# Fitting a minibinder to a head-to-tail connector protein

How can a helical binder fit a surface where exposed aromatic rings lie among charged side chains? Rings offer nonpolar area to cover, while charges need either water or a polar partner. This site on a Caudoviricetes head-to-tail connector protein presents both, across strands and loops.

Target sequence: MSDRIESIVIDALNAYFKPTISDEGSAMIARSILAALKDNRIALVELPEAKENWDGSMTVWPVTQSWRGEPYRDGEVNIRPSDGKIVGNGVSNPCDSPSDARSYAAALLAAAAAAERGDSHE

Starting 92-residue binder: SLRERLAELIKRRLRHFLKESVQAGGITEEEADELLAQAEKSNLEEVHALAKKVHEEMAAKAKEEGNQELKDAVDENQESVDENEKNIKALN

A model of the two together, with the target as the first chain:
Amino acid sequence: MSDRIESIVIDALNAYFKPTISDEGSAMIARSILAALKDNRIALVELPEAKENWDGSMTVWPVTQSWRGEPYRDGEVNIRPSDGKIVGNGVSNPCDSPSDARSYAAALLAAAAAAERGDSHE
Amino acid sequence: SLRERLAELIKRRLRHFLKESVQAGGITEEEADELLAQAEKSNLEEVHALAKKVHEEMAAKAKEEGNQELKDAVDENQESVDENEKNIKALN
């Protein structure tokens, strides 16, 4: 995860500053940016892709959870049509692992971002 | 197909409920494994019937034993079972 984020930042730096900047320079700047964000309690989170529910009537964000060491995509987050509130379905409490917690958090963040766009003016 | 996707949704909901039921002490891991294996072989109507049967058995056990953790899982699962029934009717 952190390697993927760092690679994305490096690629962005290279796209705008090559050939003036070296690969080593891009990596140093990427690490400095990420360290600064971390030092300021800002986390970068990869959001899941939105999916459709079983009949295509609603957007859902999948949540992966583990059970007995095996990952399952049994949970989901959606924006409830009746009142616009964000709900989790099929998500365990407590979470079995830090990875499960990250998956749920990522789905919640994705749904929140979508709700903010959809709530602006309808 | 819509029938296959609904069957998969019901299986996912059943797996989640079985996980919670095991954690609450309502069913053993071995029994849950057997039910999940049965669910994987099942068509839409069969998996729906299985999910309802498991739900009703855990509801009865929670009431009989006064198991609040299992009761909470059953109460959560009631919404899933009701929605499954509604969704199956919508396919007709």

All structures and changes in binding described here are computed, and none has been checked by experiment. Each candidate is compared with the baseline, the best design so far. Mutations are always in the binder, and target residues are identified as such.

## Helix 1 and the target loops

Problem: How does the starting design respond to L to K at position 2, Q to K at position 23 and E to K at position 40?

Solution: The calculation favors this candidate, which becomes the baseline. On helix 1, K2 keeps the leucine's contact with target D55 and also reaches target W54. Where Q23 only grazed target D96, K23 forms a salt bridge. Position 40, on helix 2, has no stable contact either way. Positive charge near acidic loops plausibly helps, though no single mutation can be credited.

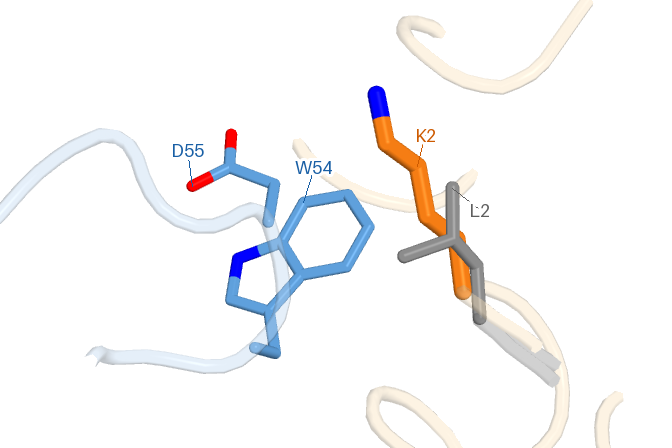
L to K at position 2 is shown beside target W54 and D55, with the old side chain gray, the new one orange and target residues blue. Only one of the repeated predictions is pictured each time, with dashes for its possible hydrogen bonds; the text goes by what most predictions agree on, which may be fewer bonds.

Problem: What follows from L to Y at position 6 and E to Y at position 20?

Solution: The pair is computed to be strongly unfavorable. Y6 lies against target W54 as the leucine did, but Y20 loses the glutamate's hydrogen bond to target S92 and finds no lasting replacement. A bulky ring may be a poor substitute for that carboxylate.

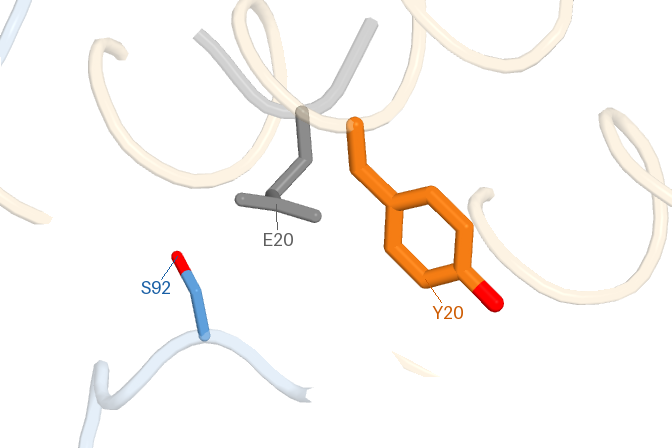
E to Y at position 20 is shown with target S92.

Problem: How does a candidate with K to N at position 19 and E to R at position 29 fare?

Solution: It is predicted to be very harmful. N19 still touches target W67 but lacks the lysine's salt bridge to target D96. On helix 2, R29 rests against target W67 and R68, putting a positive charge where E29 paired with that arginine. Losing these attractions probably contributes.

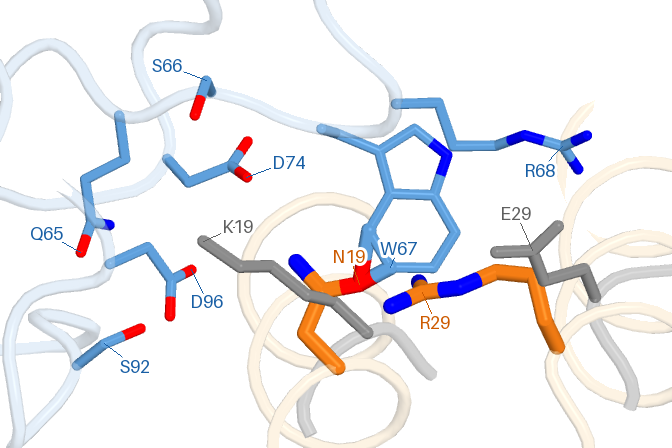
K to N at position 19 and E to R at position 29 appear with target W67, R68 and D96.

Problem: What is the effect of E to Q at position 20 with N to I at position 87?

Solution: The calculation disfavors it. Q20 only brushes target S92 and N93, without the glutamate's hydrogen bond. On helix 4, I87 touches target W54 just as the asparagine did. The neutral amide at position 20 may be a weaker acceptor, although the isoleucine could share the blame.

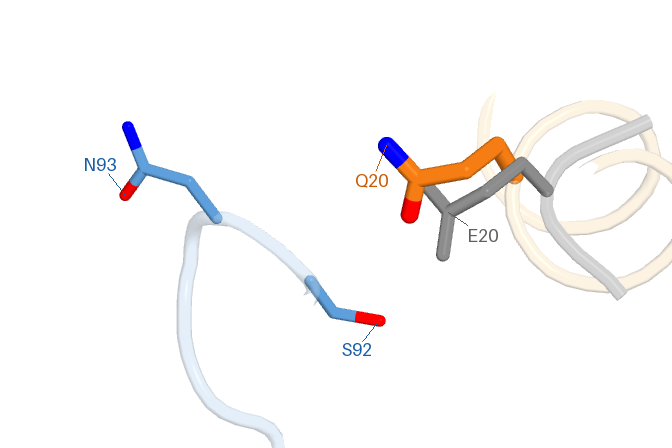
E to Q at position 20 is drawn near target S92 and N93.

## The aromatic residues and their charged neighbors

Problem: How do R to H at position 15 and K to I at position 71 compare with the baseline?

Solution: They are predicted to be helpful, and both carry forward. H15, on helix 1, keeps contact with target Y72 but gives up the arginine's salt bridge to target D74. Binder H16 now hydrogen bonds to that aspartate, while binder R12 shifts onto target Y72 and R73. The shorter side chain may let its neighbors settle better. Position 71, on helix 4, makes no steady target contact, so its share is unexplained.

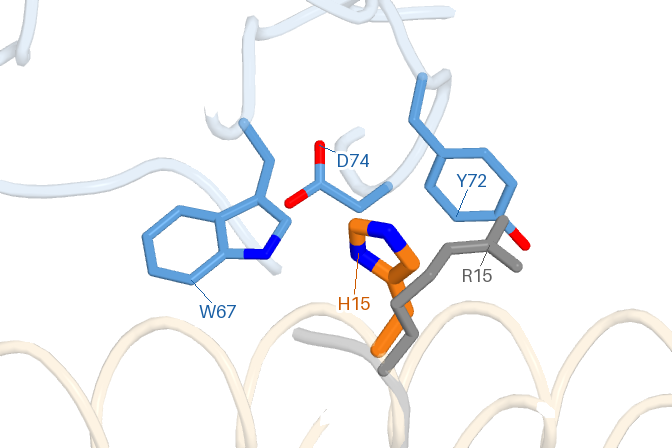
R to H at position 15 is shown among target W67, Y72 and D74.

Problem: What happens with K to V at position 23 and D to E at position 33?

Solution: This candidate is heavily disfavored by the calculation. It has no reliable modelled placement, so only the old contacts offer clues. Valine cannot reproduce the salt bridge from K23 to target D96. Glutamate retains the charge that D33, on helix 2, offers target R68, but its extra length may not fit.

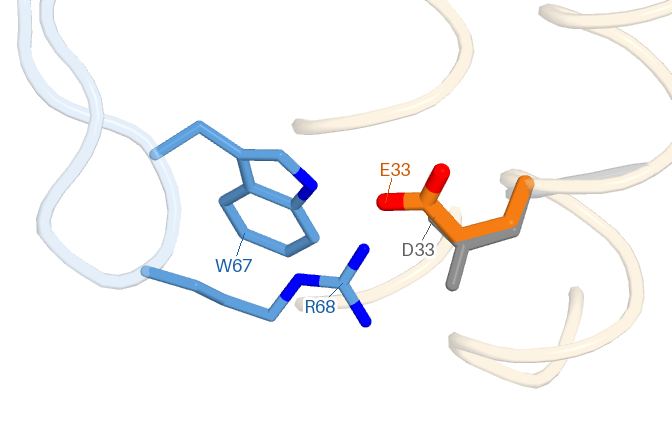
D to E at position 33 appears near target W67 and R68, with the candidate superimposed on the baseline pose.

Problem: What comes of R to K at position 5, L to M at position 9 and V to L at position 22?

Solution: The combination is computed to be unfavorable. Along helix 1, K5 and M9 still touch target W54, and L22 still touches target W67. The arginine's hydrogen bond to the backbone of target W54 disappears, but altered nonpolar fit could equally be responsible.

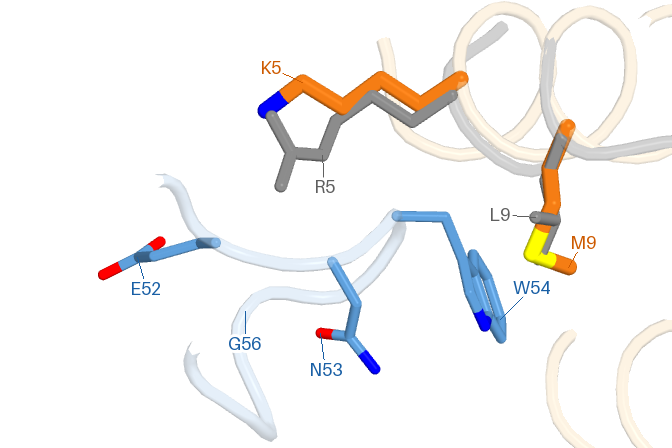
R to K at position 5 and L to M at position 9 are drawn around target W54 and its neighbors.

Problem: Where do K to Y at position 19 and E to L at position 76 leave the design?

Solution: The calculation strongly disfavors them. In this baseline, K19 lies against target W67 and forms its salt bridge with target D74. Y19 keeps the ring contact and hydrogen bonds to target D96, which may not compensate for the lost charge pair. Binder E76, on helix 4, only skims target V91, and its replacement has no stable contact.

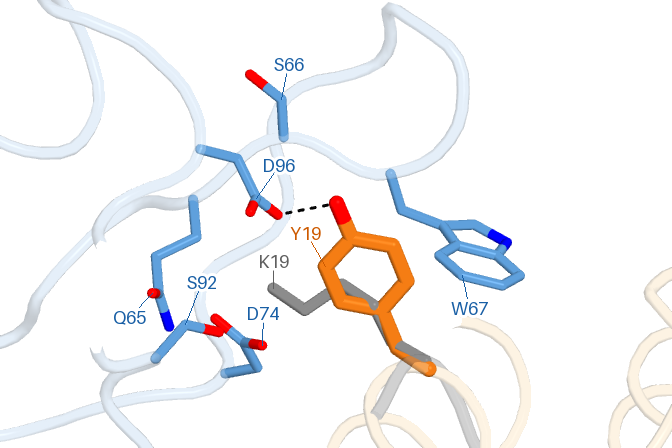
K to Y at position 19 is shown with target W67, D74 and D96.

Problem: What is predicted for L to Y at position 9 plus E to R at position 20?

Solution: The result is computed to be highly unfavorable. Y9 stays on target W54, but R20 loses the hydrogen bond to target S92, and binder H16 comes away from target D74. Arginine's side chain cannot accept a hydrogen bond as glutamate's does, which may unsettle this region.

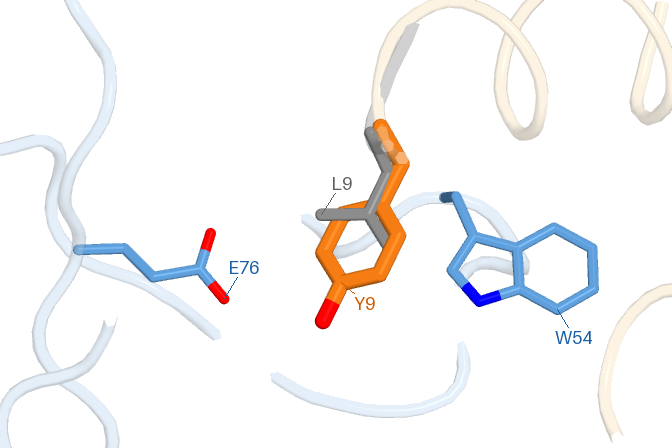
L to Y at position 9 appears beside target W54 and target E76.

Problem: How do L to F at position 6, E to K at position 20 and E to D at position 29 fare together?

Solution: They are predicted to do substantial harm. F6 maintains contact with target W54, and D29 preserves the salt bridge to target R68 while adding a backbone hydrogen bond. K20, however, loses the link to target S92, making it a plausible suspect. Binder R12 also leaves target Y72 and R73.

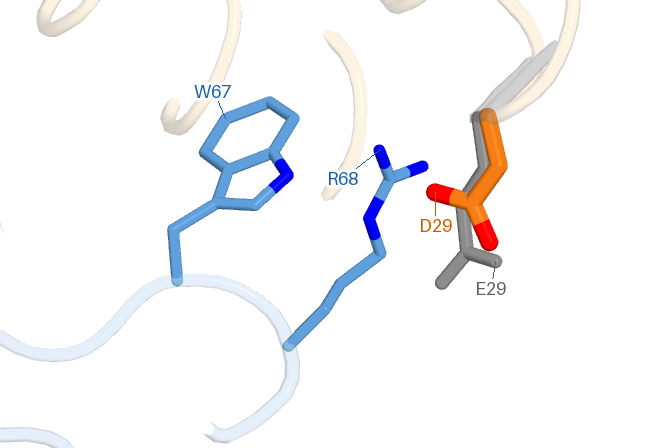
E to D at position 29 is shown with target W67 and R68.

## The middle of helix 1

Problem: What results from H to K at position 15 and H to Q at position 16?

Solution: The pair is strongly disfavored by the calculation, and its placement is uncertain. In the baseline, H15 touches target Y72, while H16 nestles against target D74, G90, V91 and S92, hydrogen bonding to the aspartate and the glycine backbone. Flexible replacements may fail to reproduce the fit of these compact rings.

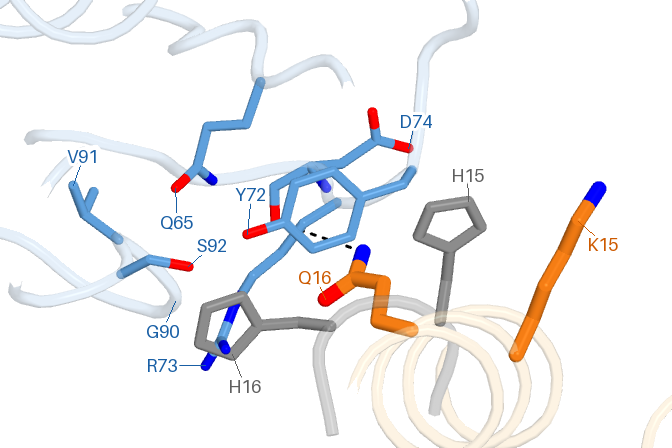
H to K at position 15 and H to Q at position 16 appear with target Y72, D74 and G90.

Problem: How does the baseline respond to R to A at position 5 and H to Y at position 15?

Solution: The change is computed to be favorable, and both mutations join the baseline. Y15 extends the histidine's contact with target Y72 to target W67 and D74, so the larger ring probably fills this aromatic patch better. A5 still touches target W54 without the arginine's hydrogen bond to its backbone, suggesting that this bond is dispensable here.

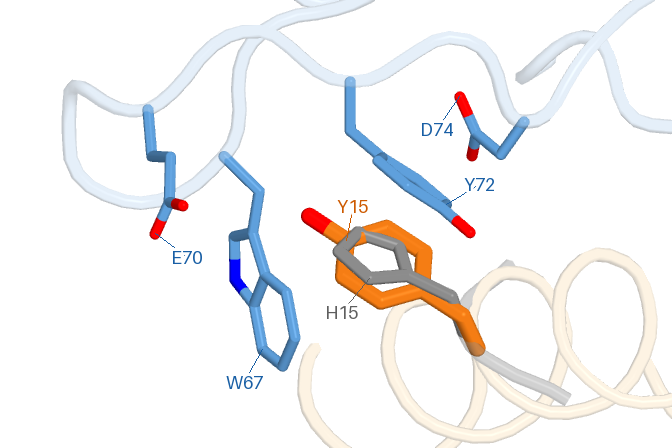
H to Y at position 15 is drawn among target W67, E70, Y72 and D74.

Problem: What follows from H to G at position 16, E to H at position 29 and D to E at position 33?

Solution: This set is predicted to be very harmful, and no dependable pose emerges. Glycine removes the side chain that bonds to target D74 and G90, and it tends to weaken helices. The other mutations alter both acidic partners of target R68. Any of these changes could contribute.

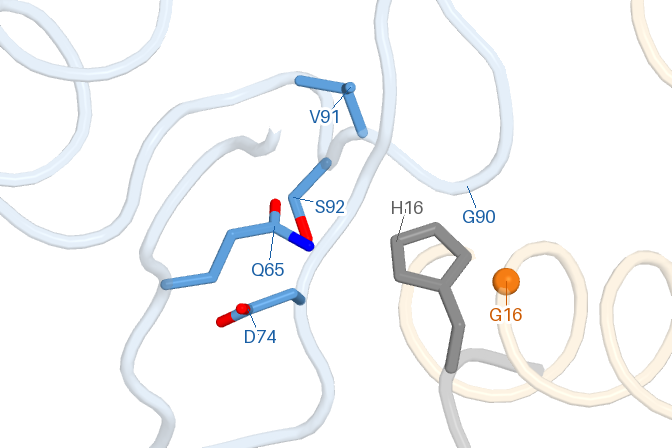
H to G at position 16 is shown beside target D74, G90 and V91.

## Around target S92, W67 and R68

Problem: What is the effect of E to K at position 20 with N to H at position 87?

Solution: The calculation disfavors it by a wide margin and cannot place the binder with confidence. In the baseline, E20 hydrogen bonds to target S92 and N87 touches target W54. Loss of the acceptor would fit the other results at position 20, though the histidine's role is unknown.

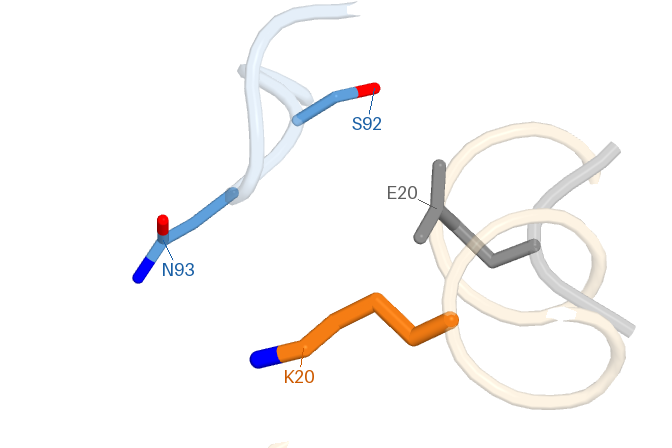
E to K at position 20 appears with target S92 and N93.

Problem: How does a candidate with V to I at position 22 and E to R at position 76 compare?

Solution: It is computed to be highly unfavorable, with no trustworthy pose. Beforehand, V22 rests on target W67, and binder E76 only grazes target G90 and V91. Added bulk or reversed charge might matter, but these contacts do not explain so large an effect.

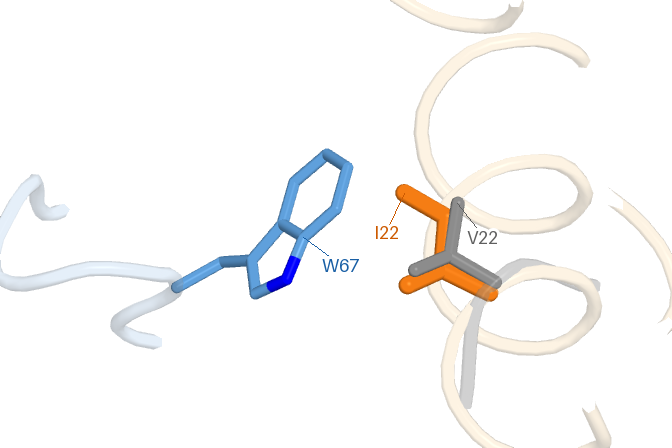
V to I at position 22 is shown near target W67, with the candidate overlaid on the baseline pose.

Problem: What happens with E to K at position 29 and L to G at position 36?

Solution: These helix 2 mutations are predicted to be severely harmful, and the binding geometry is unresolved. Lysine replaces a salt-bridge partner of target R68 with a like charge. L36 has only marginal contact with target W67, so any cost of glycine may come from a loosened helix.

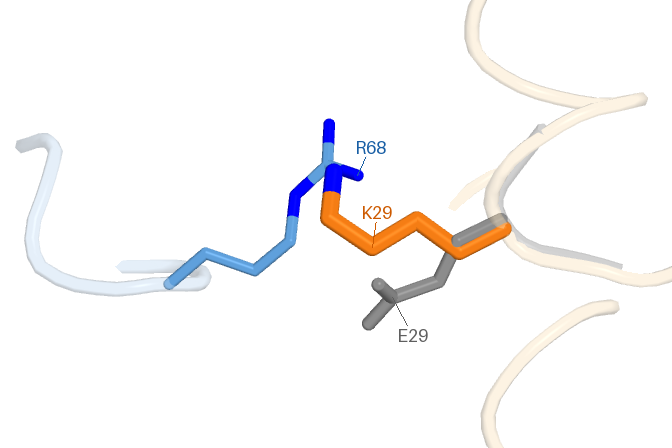
E to K at position 29 appears beside target R68, with the candidate placed in the baseline pose.

## The whole interface

The best design overall is the candidate that introduces A5 and Y15, retaining K2, K23, K40 and I71. The calculation strongly favors it over the start.

Final sequence: SKREALAELIKRRLYHFLKESVKAGGITEEEADELLAQAKKSNLEEVHALAKKVHEEMAAKAKEEGNQELIDAVDENQESVDENEKNIKALN

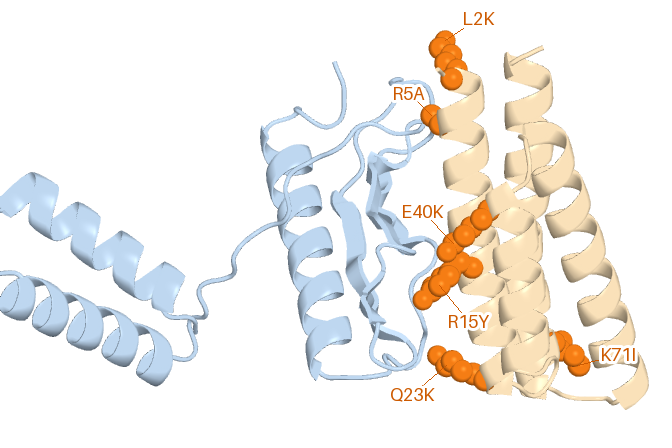
The final complex shows the target in pale blue, the binder in pale orange and the side chains that differ from the start as orange spheres.

Because every candidate combines mutations, preferences at individual positions are inferences. The predictions favor covering the target's aromatic rings. Binder K2, A5, L6, L9, N87 and L91 gather around target W54, V22 meets target W67, and a tyrosine at position 15 spans target W67 and Y72.

They also favor well-matched polar partners: histidine at position 16 for target D74 and the G90 backbone, glutamate at 20 for target S92, lysines at 19 and 23 for target D74 and D96, and acidic residues at 29 and 33 for target R68.

The predictions disfavor candidates that replace H16 or E20, remove the positive charge at 19 or 23, or put a positive charge at 29. Aromatic rings at 6 or 9 and larger side chains at 22 also appear only in disfavored candidates, so the best-supported choices there remain leucine at 6 and 9 and valine at 22.